Scientist: The target is a transcriptional repressor from Verrucomicrobiae, possibly one domain of it: MSEDCKQTLSELVDRCRTGGMRRTQALESVLRLLLESDHPLTAGVIAESPGLKGHCDPATVYRLLLRLEEHGILRRLGLRDRAAHYTIRHSHTHDDYIVCTRCGSIEELEMDCPVEALEAEIAKKSGFTQLDHELEFFGVCPSCAGAEG

The starting minibinder is: QYSFRVRLRRRARGRSRAELRRLAARLESSEEFRRMAIRMMREFYRRGLIDLDFDPLRLSDEEAEARMRVAAVVGDRGLVEARVEIR

The two are predicted to dock like this:
């Protein structure tokens, strides 16, 4: 785990504790796994990971993920009728994704945020302050589109 | 059928459902949102992230917009969700 990941893990744990969550090995293992992952993970994949399988009951992992999302630590993604995917919610970086409606694959978008100008305009015209955005796209990936035919 | 969704969240709590509906209506009628939607459709197509039965890179903005249906609704937890469906 890189030095940046170690610092981020410490900060995330502190945020969880401030929110009333108890620091446990399961909490640290979930956060570490998601920080090290380059893509969102399902609760099943998380529960079966080496740091959690045999150390934490899957039901406990599911409840922990829900609490982490409620506290704003994680972002939940994916299709509503499929298993949810989870990733760390970064306040300072782009959290934009595209989801295949057929296979459920999720890709992170590496681009300048297309919504910041829109968000600023809407905030100005509506009088809303402290707006935040989540950008999630849904489509059929080329692989699935080819199989459709 | 292809779609995408932009969600706007409020960090501050306490806004009424009526206020969120007005925000959704502004997003739904926003020219900036439509321009962003067209740009994102073309970018995703160019990157091979989505597949369409037409070439969005050969359409004018007006033609691309005609392929879109825009709707915005109030979601959960102070969320406004705008969706674009491409036909």
């Amino acid at each position: 785990m890189s030095e940046d990941c170690k610092q981020t893990l410490s900060e995330l744990v502190d945020r969880c504790r401030t929110g009333g969550m108890r620091r446990t090995q399961a909490l640290e293992s979930v956060l570490r796994l998601l920080l090290e992952s380059d893509h969102p993970l399902t609760a099943g994949v998380i529960a079966e990971s080496p740091g959690l399988k045999g150390h934490c009951d899957p039901a406990t992992v599911y409840r922990l993920l829900l609490r982490l999302e409620e506290h704003g630590i994680l972002r939940r993604l994916g299709l509503r009728d499929r298993a949810a995917h989870y990733t760390i919610r970064h306040s300072h970086t782009h959290d934009d994704y595209i989801v295949c409606t057929r296979c459920g694959s999720i890709e992170e978008l590496e681009m300048d945020c297309p919504v910041e100008a829109l968000e600023a305009e809407i905030a100005k015209k509506s009088g809303f302050t402290q707006l935040d955005h989540e950008l999630e796209f849904f489509g059929v990936c080329p692989s699935c589109a080819g199989a459709e035919g | 059928q292809y779609s995408f969704r932009v969600r706007l969240r409020r960090r501050a709590r306490g806004r009424s459902r009526a206020e969120l509906r007005r925000l959704a209506a502004r997003l739904e009628s926003s020219e900036e949102f439509r321009r962003m939607a067209i740009r994102m459709m073309r970018e995703f197509y160019r990157r091979g992230l989505i597949d369409l039965d037409f070439d969005p890179l050969r359409l004018s903005d007006e033609e691309a917009e005609a392929r879109m249906r825009v709707a915005a609704v109030v979601g959960d937890r102070g969320l406004v969700e705008a969706r674009v469906e491409i036909r």

Where do they meet?

Colleague: All structures and outcomes here are predicted, not measured. The binder's first strand pairs with the target's backbone from D132 to F138. Its first helix lies against target L118, S126 and F128, and its second covers a nonpolar patch including target L109, P114, V115 and F137.

Scientist: Tell me what the binder mutations L23K and I50L do to affinity.

Colleague: They lower predicted affinity, and the mutant has no reliable bound position. Binder L23, in the first helix, rests on target F128, while loop residue I50 has no stable partner. Putting a charge against that ring may be costly, but the two mutations aren't separated.

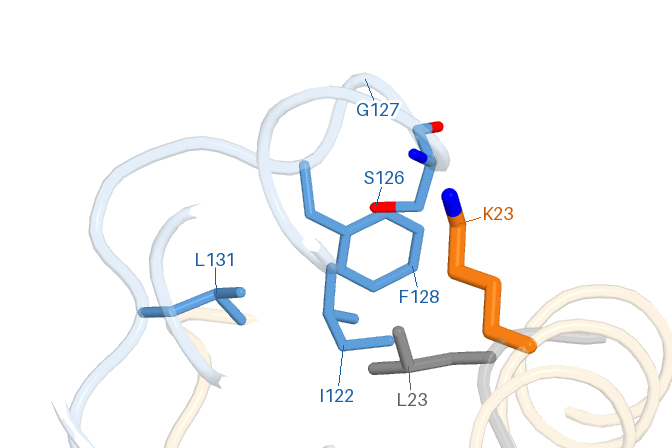
L23K overlaid on the earlier pose near target I122 and F128, with the old side chain gray, the new orange and target residues blue. The close-ups each come from a single predicted structure, whose polar contacts are dashed; some don't hold up in repeat predictions, and the text doesn't count them.

Scientist: Where does L8S with F44Y land relative to the starting design?

Colleague: Below it, with no dependable predicted complex. Binder L8, on the first strand, touches target H133, and F44, in the second helix, meets target L109 and F137. Serine offers less surface and tyrosine brings a hydroxyl into greasy surroundings, so either could hurt.

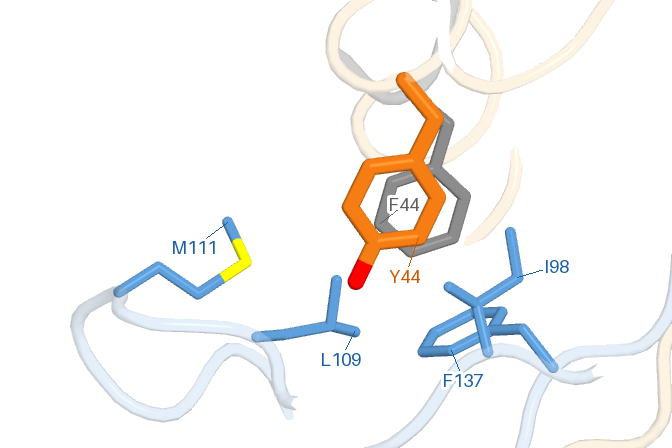
F44Y overlaid on the earlier pose near target I98, L109, M111 and F137.

Scientist: Do F44L and L49V improve the fit?

Colleague: No, predicted binding is about the same. Binder L44 keeps target F137 and trades L109 for M111, while binder loop position 49 shifts from target I98 to L109. The patch stays covered, and the start remains the working design.

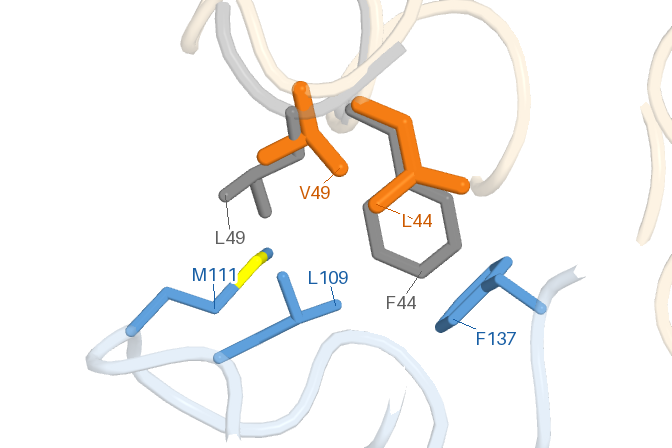
F44L and L49V near target L109, M111 and F137, with the old binder overlaid on the new pose.

Scientist: Do D61E and V73R tend to improve or spoil binding?

Colleague: They improve it in the prediction, and both carry forward. Neither position, in the third helix and second strand respectively, holds a steady target contact before or after. Binder I50 gains target G139 while binder Y2 and V6 lose contacts, which doesn't explain the gain.

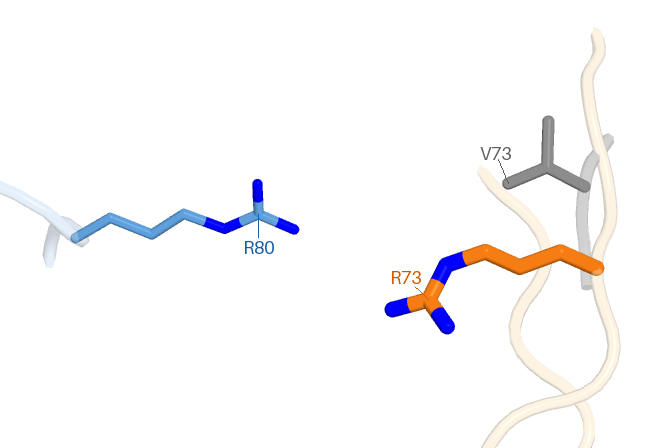
V73R with target R80.

Scientist: What do M36Q and R47H do to affinity?

Colleague: They lower predicted affinity sharply. In the working design's second helix, M36 lies on target P114 and V115, and R47 hydrogen-bonds to the backbone of target E110. The mutant can't be placed reliably, so the contacts don't reveal which change matters or why.

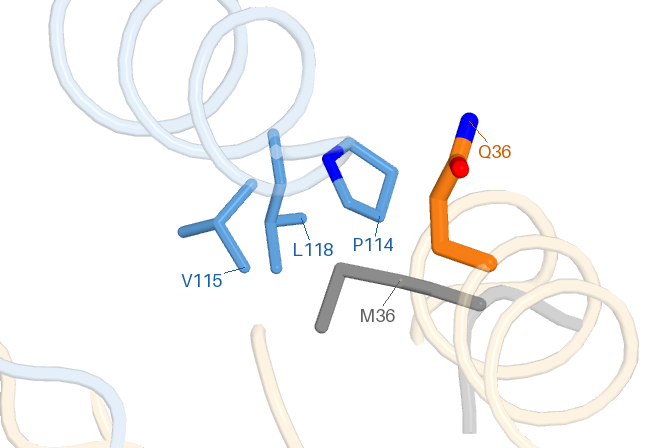
M36Q with target P114, V115 and L118.

Scientist: Where does R11S with G48L land?

Colleague: Far below the working design, with an uncertain predicted placement. Binder R11 ends the first strand, pairing with target Q130 and touching D132, while loop residue G48 grazes target P142. Serine may give up useful packing, or the loop may need glycine's small size and backbone freedom.

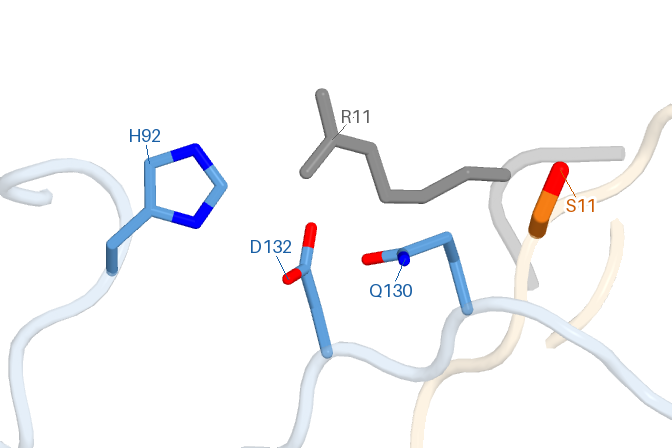
R11S overlaid on the earlier pose near target H92, Q130 and D132.

Scientist: Do L23F and R26L improve complementarity?

Colleague: Yes, predicted binding improves greatly, and this becomes the working design. In the first helix, F23 keeps target I122 and F128 and adds L131. Binder L26 keeps target K125 and adds S126, and removing a positive charge beside that lysine may relieve repulsion. Elsewhere, binder Y2 gains target R102, V140 and A145, though some strand hydrogen bonds go. The credit belongs to the pair.

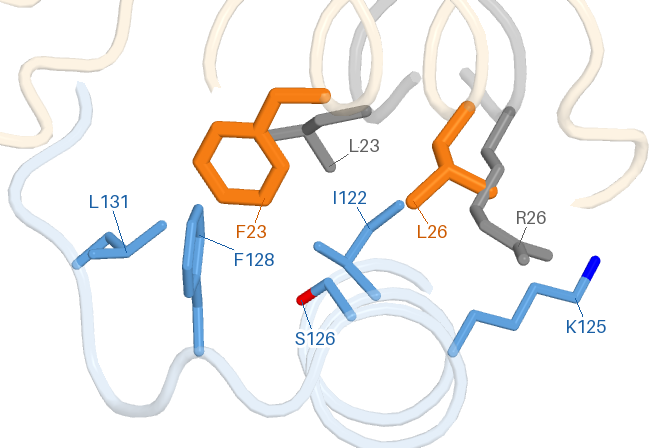
L23F and R26L with target I122, K125, S126, F128 and L131.

Scientist: Does F23L with E32R help or spoil binding?

Colleague: Neither, by prediction, so the working design stands. Binder L23 loses target I122 and L131, while R32, in the second helix, keeps target A117 and L118 and adds a salt bridge to E121. The effects may cancel, or both may be small.

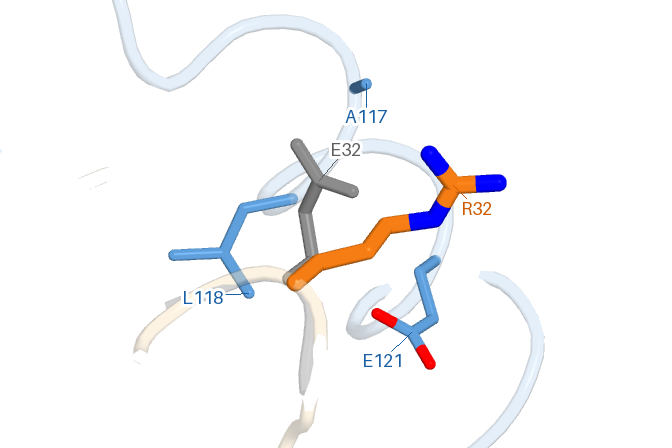
E32R with target A117, L118 and E121.

Scientist: Tell me what F23L does to affinity alongside G48P.

Colleague: Predicted affinity falls steeply, and no trustworthy complex emerges. Binder F23 covers target I122, F128 and L131, but leucine is tolerated there in the previous mutant. Suspicion therefore falls on G48P, near target P142, where proline's rigid ring could distort the binder's loop.

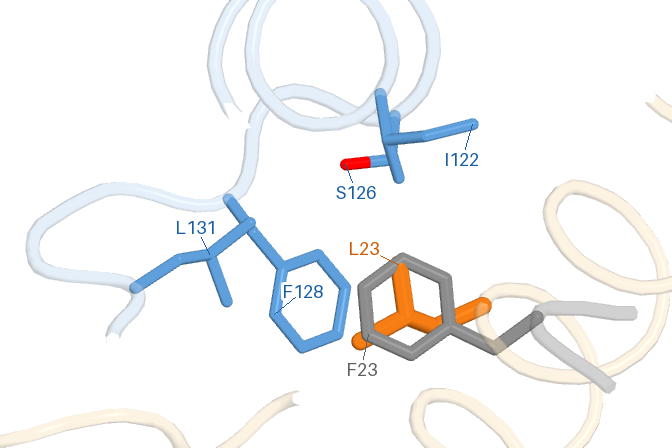
F23L with target I122, S126, F128 and L131.

Scientist: Where does R10Y with F44L land?

Colleague: Above the working design in the prediction, and both are kept. On the first strand, R10 touches only target H133, whereas Y10 also lies against target E119, L131 and D132 and hydrogen-bonds to E119. Binder L44 keeps target I98, L109 and F137 but loses M111. Tyrosine's broad ring and hydroxyl seem the likelier cause, though no mutant isolates them.

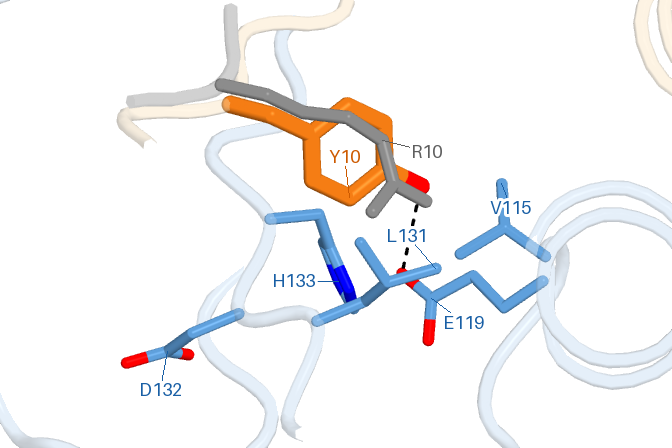
R10Y with target E119, L131, D132 and H133.

Scientist: Do R15K and E32V improve the fit?

Colleague: No, modelled binding is essentially unchanged, and neither is kept. Binder loop position 15 rests on target F128 either way. Binder V32 retains target A117 and L118 and adds E121, suggesting that this position needs no particular charge.

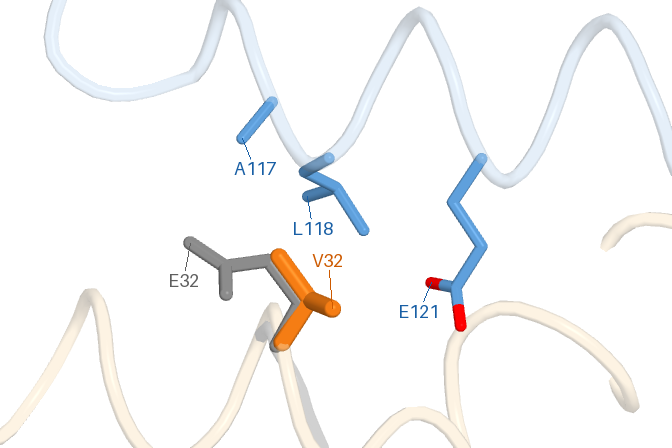
E32V with target A117, L118 and E121.

Scientist: Do R47M and I50M tend to improve or spoil binding?

Colleague: They seem to do neither in the prediction, so the working design stays. Binder M47 loses the hydrogen bond to target E110 and only brushes M111, while binder M50 covers target I98 and G139 as isoleucine does. That hydrogen bond looks dispensable.

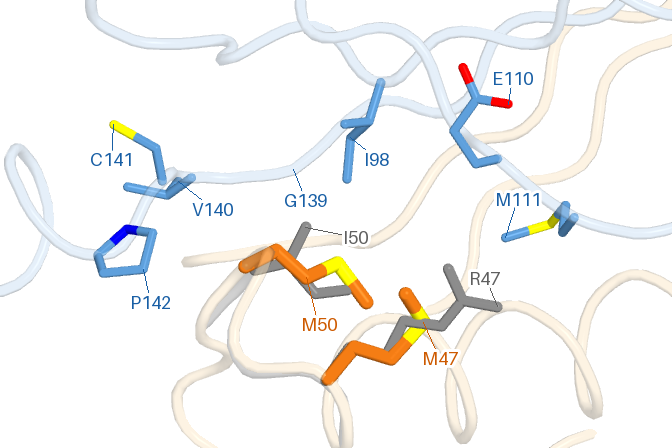
I50M and R47M with target I98, E110, M111 and G139.

Scientist: What do M40A and I50R do to affinity?

Colleague: They lower computed affinity. In the second helix, A40 keeps target F137 but loses methionine's reach to M111 and P114. Binder R50 leaves target I98 and G139 for A145 and a backbone hydrogen bond with V140. Both give up nonpolar packing, which plausibly accounts for the drop.

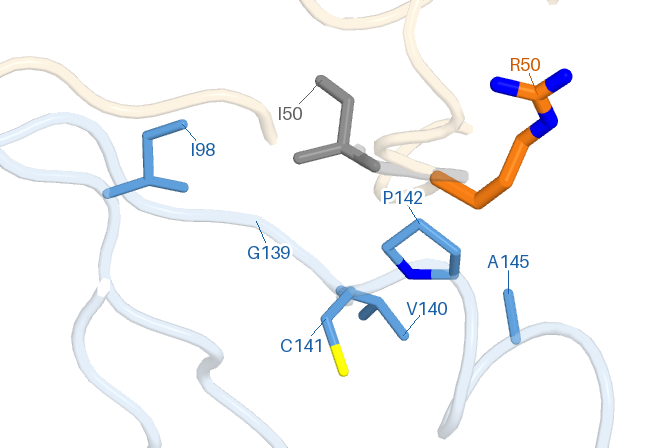
I50R with target I98, G139, V140 and A145.

Scientist: Where does Y2R with F23L land?

Colleague: On par in the prediction, and it isn't adopted. Near the binder's N-terminus, R2 keeps target V140 and A145, loses R102, and swaps a hydrogen bond to E148 for a salt bridge. Binder L23 loses target S126 and L131 but holds I122 and F128, so leucine again appears adequate.

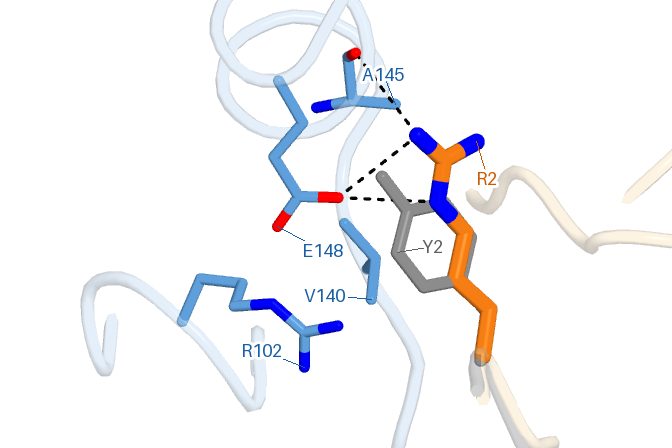
Y2R with target R102, V140, A145 and E148.

Scientist: Do R7M and R9L improve complementarity?

Colleague: No, predicted binding worsens. Both strand positions keep their backbone pairing, with target E136 and E134 respectively. But binder M7 loses arginine's salt bridge to target E136, its hydrogen bond to the G78 backbone and its packing against E136 and F138. Those losses may matter, although R9L and shifted contacts at binder Y2 could contribute.

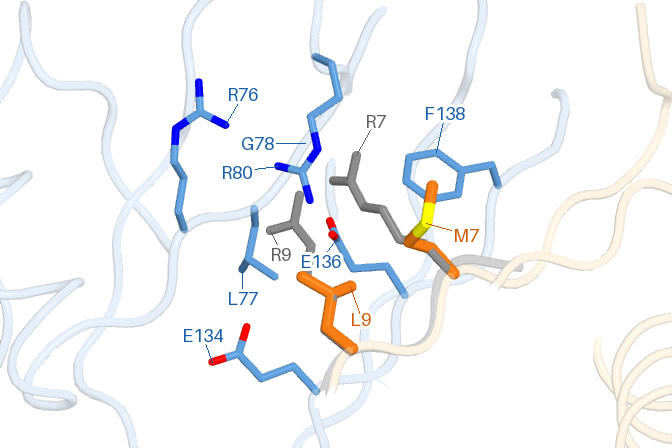
R7M and R9L with target G78, E134, E136 and F138.

Scientist: Does R5Q with M36E help or spoil binding?

Colleague: It is expected to do neither, and isn't kept. Binder Q5 preserves the strand's pairing and packing with target F138. Binder E36 keeps target P114 but loses V115 and F137. Since a charge is tolerated here, polarity at 36 alone seems unlikely to explain the M36Q and R47H result.

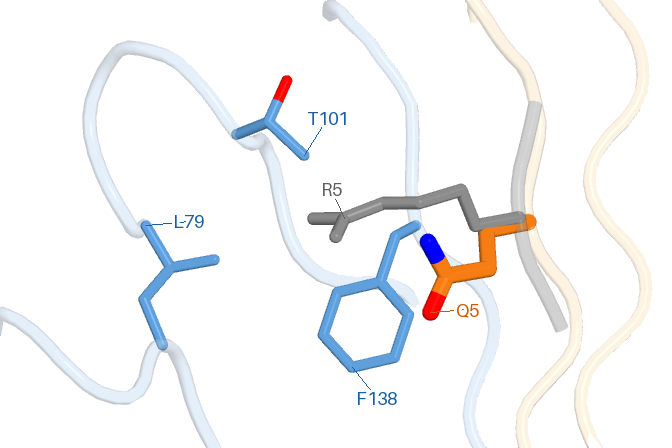
R5Q with target L79, T101 and F138.

Scientist: Which design comes out best overall?

Colleague: The one carrying R10Y, L23F, R26L, F44L, D61E and V73R. It is predicted to bind far better than the start, with a confidently modelled interface. Its sequence is: QYSFRVRLRYRARGRSRAELRRFAALLESSEEFRRMAIRMMRELYRRGLIDLDFDPLRLSEEEAEARMRVAARVGDRGLVEARVEIR

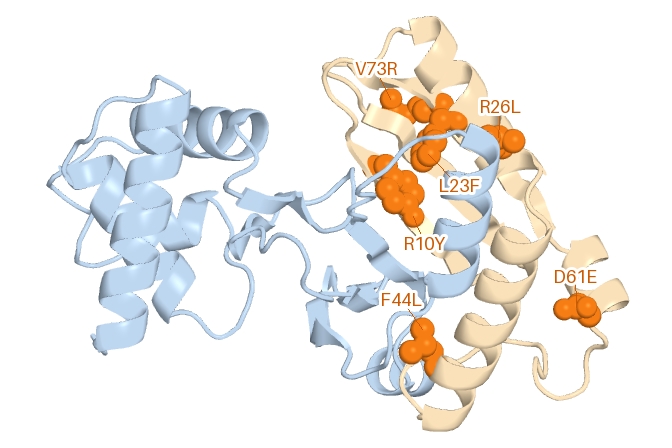
The final complex, with the target pale blue, the binder pale orange and side chains that differ from the start as orange spheres.

Scientist: So what does this target want from a binder?

Colleague: The predictions favor a strand paired along target E134 to F138, with arginine at binder position 7 facing target E136 and tyrosine at 10 reaching target E119. In the first helix, they favor phenylalanine or leucine at 23 over target F128, and leucine at 26 beside target K125. Around target I98 and F137, they favor nonpolar binder side chains: methionine at 40, leucine or phenylalanine at 44, and isoleucine or methionine at 50. Binder positions 2, 5, 15 and 32 look more permissive.

They argue against replacing binder G48, putting positive charges at 23 or 50, shortening L8, R11 or M40, and combining M36Q with R47H. Because the mutations come in pairs, each preference at a single position remains an inference.